A tyrosine, with its broad aromatic ring and hydrogen-bonding hydroxyl, stood out at the site on this target, a lipoprotein. Around it ran strands bearing acidic and small hydrophobic side chains, along with a short loop. The binder was a 70-residue helical miniprotein. All structures and changes in binding described here were computed, and none was tested by experiment.

Target sequence: MKKFCLLLLAFSVNTFANTDKWNGTYHYYSSEELPGGNVVTIEFILTLTPKKCEYSIAGFQVDKSYICKVKEKNNELYFFKVQSGEKLGKVIFKKGKYYLYSDEVLDSKDNLFFKDKQ

Starting binder: SEQERLMREVMANSREQQAAEGKLEEFDRLFPTVKELFEKEVAEKGELSKKELGKVFFKHYVQTARAANQ

Co-folded model of the target and the binder:
Amino acid sequence: MKKFCLLLLAFSVNTFANTDKWNGTYHYYSSEELPGGNVVTIEFILTLTPKKCEYSIAGFQVDKSYICKVKEKNNELYFFKVQSGEKLGKVIFKKGKYYLYSDEVLDSKDNLFFKDKQ
Amino acid sequence: SEQERLMREVMANSREQQAAEGKLEEFDRLFPTVKELFEKEVAEKGELSKKELGKVFFKHYVQTARAANQ
């Protein structure tokens, strides 16, 4: 009686292969037109792996980068400065898309955060 | 065209911003590559606002700068 036991093992593997929706590198570009017509831009980059959180903000009058730690709650991922615990921002996953909320975003609270292909 | 004028203005403003930070030599070195990528993406997307043009240019600038520093 050879046996259906091998088939049961095959079902288990598929469930765990797709569990970490947060890992990857994300980009957002925020822009504003100033009085006088000049356009200024800020780039936001978040890099997440199981062991690493790095967050950078670079562009018009800002150049900051942080090592961070994360806390997930209810399809929201909060990220904080490692040393001080100060909140840097959050990412919301909604309907298959990611949205960045961070204080340096120039003009919007619901910003589509572009996740790089892995 | 108006699109071409806005693109030139964005490129000139970007050069002025980098020059004010003392980065003009780096900007001018990277600019031929950045301009080509910028014009290609704008051609693919059609007419963009000045703000959108600024985003596209800055994206290519920082990505090109990172590639050059590897």
């Amino acid at each position: 009686m050879k046996k259906f036991c091998l088939l049961l093992l095959a079902f288990s593997v598929n469930t765990f292969a797709n569990t970490d929706k947060w890992n990857g590198t994300y980009h957002y570009y925020s822009s504003e037109e100033l009085p006088g017509g000049n356009v200024v831009t800020i780039e936001f980059i978040l890099t997440l792996t199981p062991k690493k959180c790095e967050y950078s903000i670079a562009g018009f009058q800002v150049d900051k980068s942080y090592i961070c730690k994360v806390k997930e709650k209810n399809n929201e991922l909060y990220f904080f400065k490692v040393q001080s615990g100060e909140k840097l921002g959050k990412v919301i996953f909604k309907k298959g898309k990611y949205y960045l909320y961070s204080d340096e975003v120039l003009d919007s609270k619901d910003n589509l955060f572009f996740k790089d292909k892995q | 065209s108006e699109q071409e004028r806005l693109m030139r203005e964005v490129m000139a403003n970007s050069r002025e911003q980098q020059a004010a930070e003392g980065k003009l030599e780096e900007f001018d070195r990277l600019f031929p590559t950045v301009k080509e990528l910028f014009e290609k993406e704008v051609a693919e997307k059609g007419e963009l606002s000045k703000k959108e043009l600024g985003k596209v240019f800055f994206k290519h600038y920082v990505q090109t700068a990172r590639a050059a520093n590897q």

The starting binder, which served as the first running best, had no reliably modeled position on the target. The first candidate carried F58H in helix 3, replacing a phenylalanine to which no contacts could yet be assigned. Computed binding went down. The smaller, more polar histidine also left the placement uncertain, so no particular interaction explained the drop.

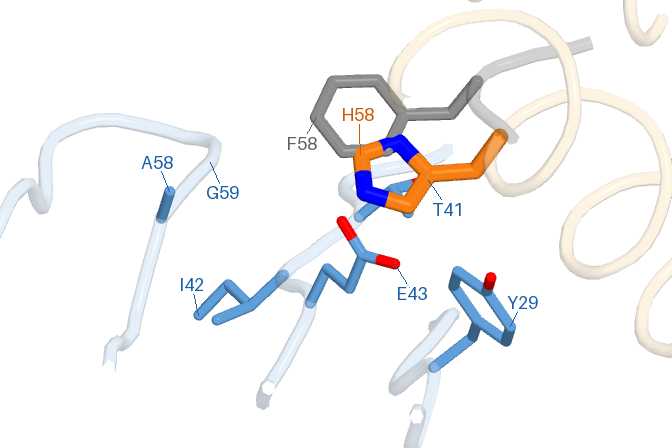
F58H beside target Y29, T41 and E43, with the old side chain gray, the new one orange and target residues blue, as in all the close-ups. Only one of the repeated predictions is pictured each time, with dashes for its possible hydrogen bonds; a bond that most other predictions lack is treated as absent in the text.

Q17E put a negative charge in helix 1, at a glutamine that likewise had no established partner. This too lowered computed binding. The binder remained unsettled, though an added acid may have been a poor match for a site with several of its own.

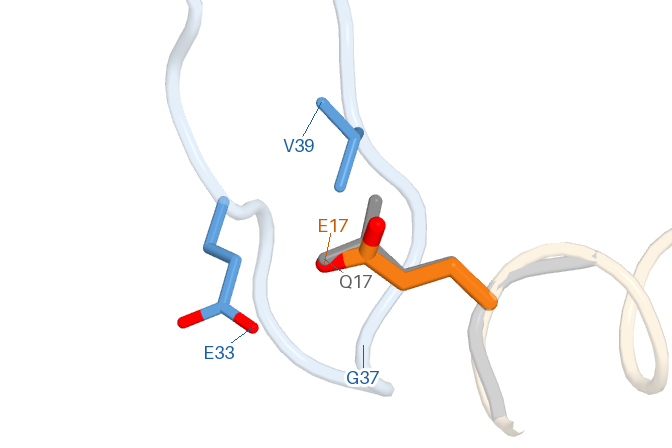
Q17E in superimposed models, with target E33, G37 and V39.

K55F exchanged a helix 3 lysine, its contacts still unknown, for an aromatic ring. Computed binding fell, and the mutation was set aside. No dependable arrangement emerged to show why.

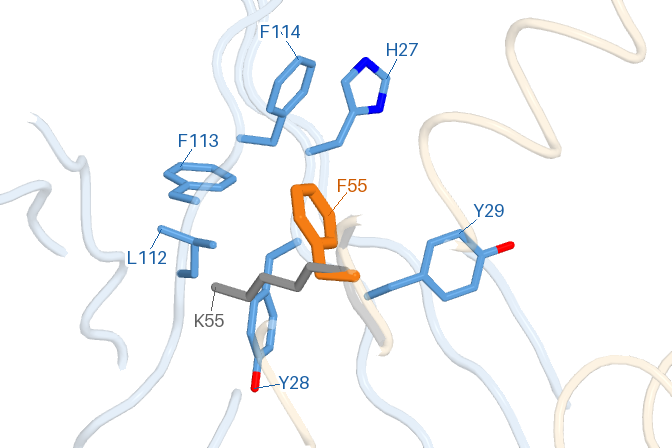
K55F in superimposed models, with target H27, Y28, Y29 and L112 to F114.

N13Q lengthened a helix 1 asparagine, also without defined contacts, by one methylene group. Computed binding went up, and this candidate became the running best. The binder now had a credible position, with Q13 hydrogen-bonding to the backbone of target G37 and V39 and both bonding to and resting against target N38. The extra length probably let the amide reach the polar groups along this strand.

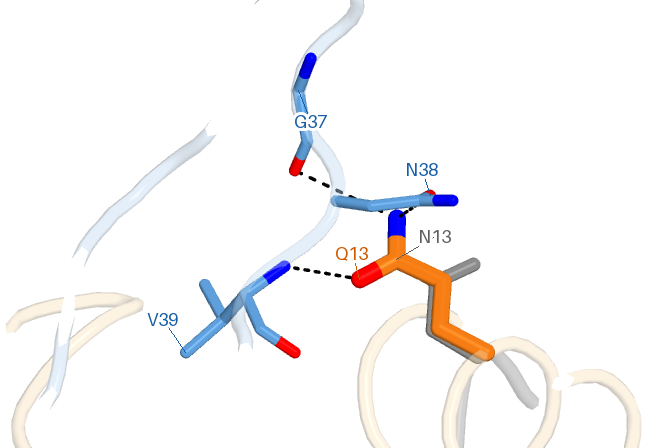
N13Q with target G37, N38 and V39.

In helix 3, binder K59 lay against target Y29, and the next candidate replaced it through K59R. Computed binding hardly moved, so the lysine stayed. Arginine leaned on the same tyrosine, suggesting that either long side chain could cover the ring.

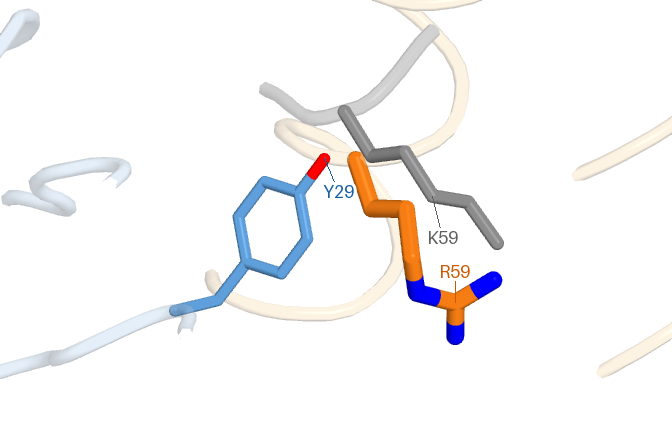
K59R with target Y29.

Q13R/Q17E altered two helix 1 glutamines together. Binder Q13 had engaged target G37, N38 and V39, while Q17 had hydrogen-bonded to the V39 backbone. Computed binding went down sharply, and the binder lost its defined position. A glutamine amide can both donate and accept hydrogen bonds, whereas arginine only donates and glutamate only accepts. Either mismatch could have loosened the hold on the strand.

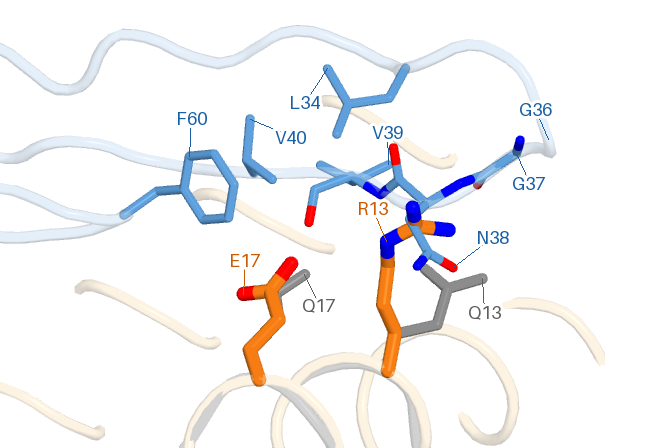
Q13R/Q17E overlaid on the earlier complex, with target G37, N38, V39 and F60.

Q13T/K51S/R66H reached across two helices. Besides Q13 with its strand contacts, it replaced binder K51, which rested on target S31 and E32, and R66, which formed a salt bridge with target E43. The result was a large fall in computed binding, with no trustworthy placement. All three replacements were shorter and two gave up a positive charge, so lost reach and lost charge pairing were both plausible causes.

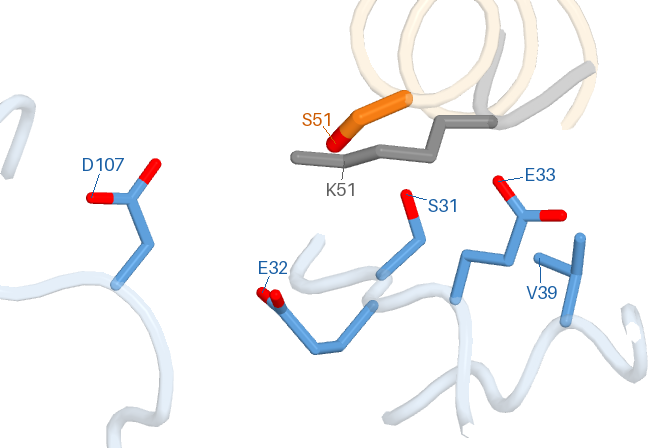
K51S with target S31, E32, E33, V39 and D107.

Q17E/R66L changed the glutamine bonded to the target's V39 backbone and the arginine paired with target E43. Computed binding dropped steeply, and again the complex became uncertain. Leucine could not form the salt bridge, but Q17E had already been unfavorable alone, so the cost of losing R66 could not be isolated.

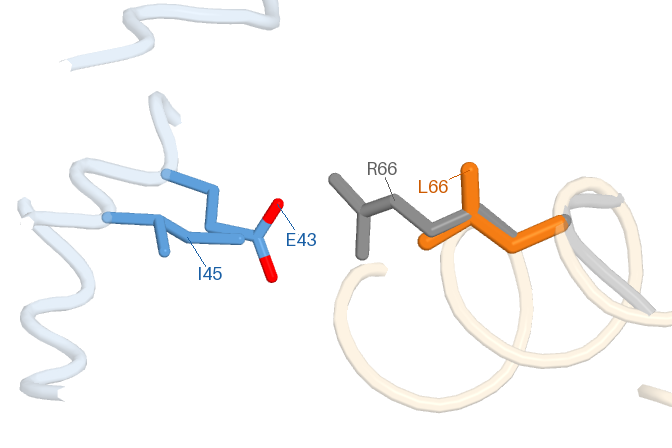
R66L overlaid on the earlier complex, with target E43 and I45.

V34A/E47Q/A65K changed binder residues in helix 2, a loop and helix 3, respectively, none of which touched the target consistently. Computed binding rose, and all three mutations entered the running best. The new residues made no lasting contacts either, leaving the gain without a direct explanation. A more positive overall charge might have suited the acidic site, but no mutation could be credited individually.

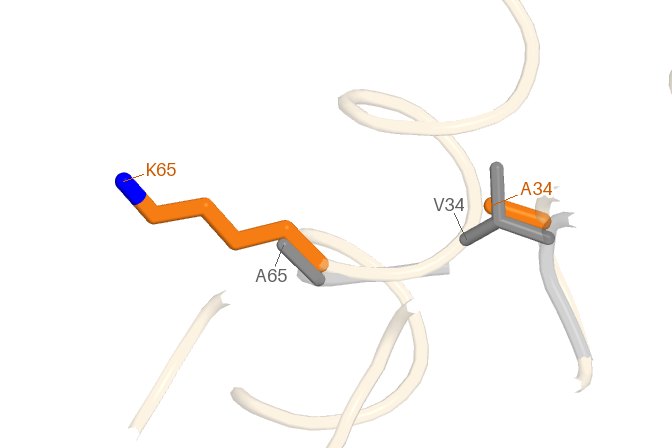
V34A and A65K, with no target residue close enough to be drawn.

Q17S/V62N shortened the glutamine that bonded to target V39 and put an amide in place of binder V62, a helix 3 residue touching target Y29. Computed binding went down. N62 lay against target E43 and hydrogen-bonded to it, and binder F58 picked up a contact with target A58. However, S17 had no regular partner, and Q13 lost its bond to the target's G37 backbone. The weakened hold of helix 1 may have outweighed the additions.

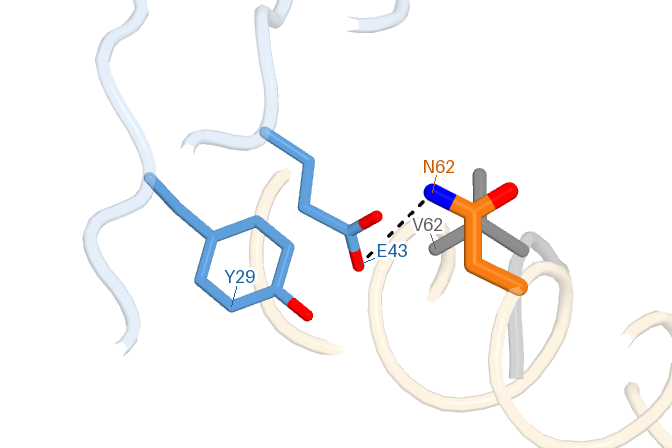
V62N with target Y29 and E43.

V62R replaced the same valine beside target Y29, this time with Q17 intact. Computed binding went up substantially, making this candidate the running best. R62 lay along target E43 and formed a salt bridge with it. A long, positive side chain apparently made better use of this position than valine did. Asparagine had reached the same glutamate without a charge, although its accompanying mutation prevented a clean comparison.

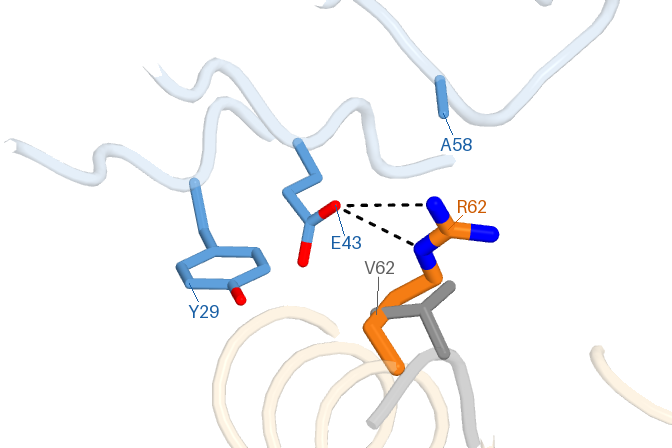
V62R with target Y29, E43 and A58.

Next came Q13N/K50A/F58W. Binder Q13 had held the target strand from G37 to V39, and K50, in helix 3, had bonded to the G37 backbone and touched V39. Binder F58 had nestled among target Y29, T41, I42, E43, A58 and G59. Computed binding fell a long way, and the binder could no longer be placed with confidence. Returning to asparagine undid an earlier gain, which made it a likely contributor. Trimming the lysine and crowding in a larger ring may have added to the loss.

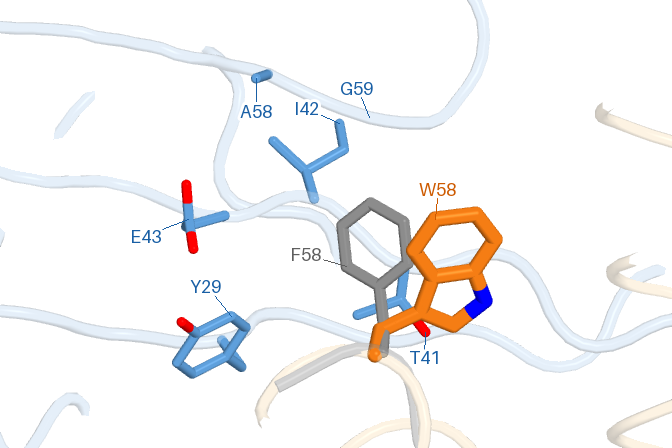
F58W overlaid on the earlier complex, with target Y29, T41, I42, E43, A58 and G59.

K45T replaced a helix 2 lysine that had no persistent contact with the target. Computed binding was essentially unchanged, and the mutation was not kept. Threonine also stayed clear of the interface, so removing a positive charge did not appear costly everywhere.

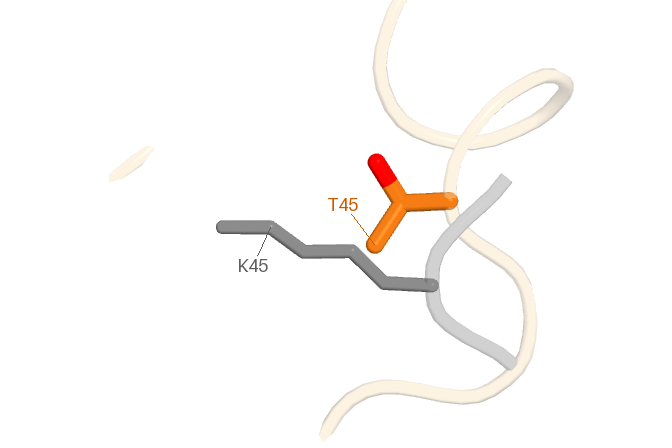
K45T, with no target residue close enough to be drawn.

E21M/K59M introduced two methionines. Binder E21, in helix 1, had only grazed target G59 and Q61, while K59 had rested on target Y29. Computed binding increased, and both mutations were carried forward. M21 settled against Q61 and V62 of the target loop, and M59 kept the tyrosine contact. Binder Q17 also gained contact with target F60, and R66 with target I45. In exchange, the binder gave up the K51 backbone bond to target S31, the K55 salt bridge to target D107 and the F58 contact with target I42. A flexible, nonpolar side chain probably fitted the loop better than glutamate, though the two mutations were never tested separately.

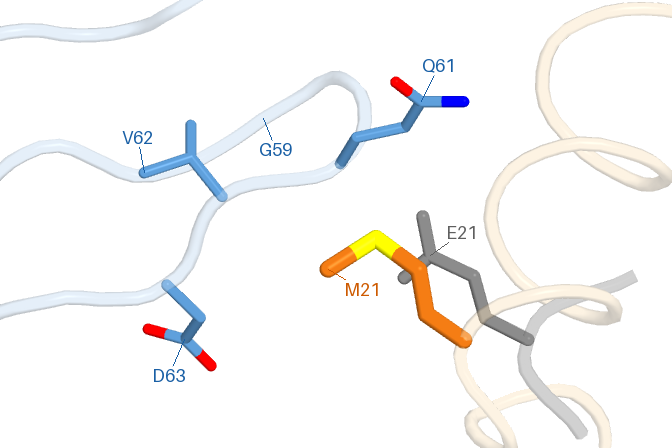
E21M with target G59, Q61, V62 and D63.

K51R/K55R exchanged two helix 3 lysines, the first lying against target S31 and E32 and the second against target Y29 and S31. Computed binding held about level, and the running best stood. Both arginines preserved those contacts, and R51 added hydrogen bonds with S31 and a salt bridge to target D107. Such polar interactions may have done little more than replace ones with water.

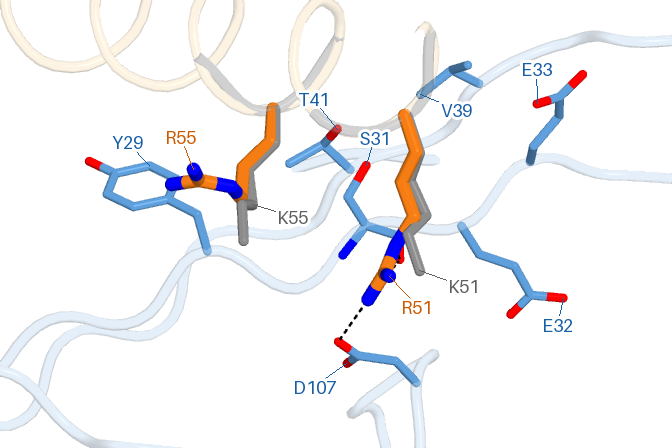
K51R/K55R with target Y29, S31, E32 and D107.

F58H was then tried in the running best, where binder F58 sat against target Y29, T41 and G59. Computed binding went down markedly, and the well-defined complex was lost. As in the starting binder, histidine was a poor substitute, probably because its smaller, polar ring covered this patch less well and was harder to remove from water.

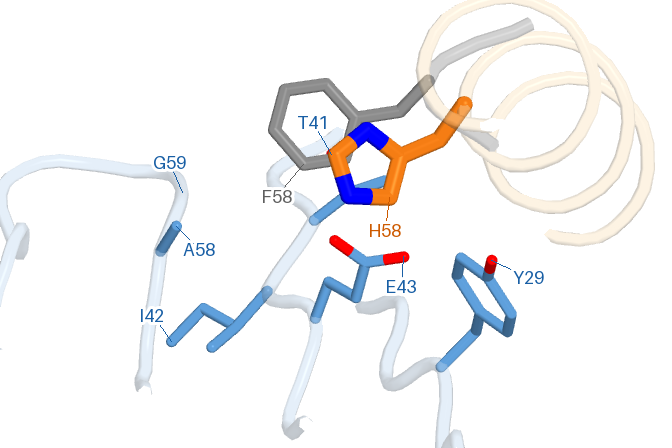
F58H with target Y29, T41, G59 and their neighbors.

The best design overall therefore carried N13Q/E21M/V34A/E47Q/K59M/V62R/A65K. Its computed binding was far above that of the starting binder, and its interface was modeled with confidence.

Final binder: SEQERLMREVMAQSREQQAAMGKLEEFDRLFPTAKELFEKEVAEKGQLSKKELGKVFFMHYRQTKRAANQ

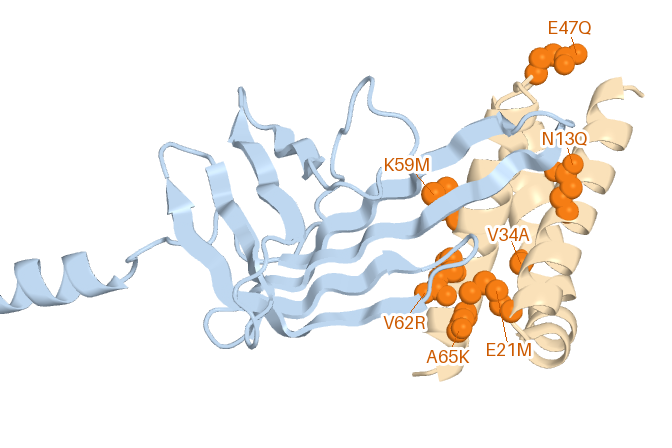
The whole final complex, with the target pale blue, the binder pale orange and side chains that differ from the start shown as orange spheres.

For this target, the predictions favored glutamines at binder positions 13 and 17, long enough to hydrogen-bond with the target backbone from G37 to V39, a stretch also held by binder K50. They favored phenylalanine at 58 against target Y29 and T41, with long side chains at 55 and 59 also lying on the tyrosine. Target E43 was best served by arginine at 62, alongside R66, which also hydrogen-bonded to target Y29. At the target loop, the preferred design placed methionine at 21 and paired binder K23 with target D63.

The predictions argued against glutamate at 17 and histidine at 58, and against combinations that shortened or charged the two glutamines. Swapping lysine for arginine at 51, 55 or 59 brought no computed benefit, even where it added contacts.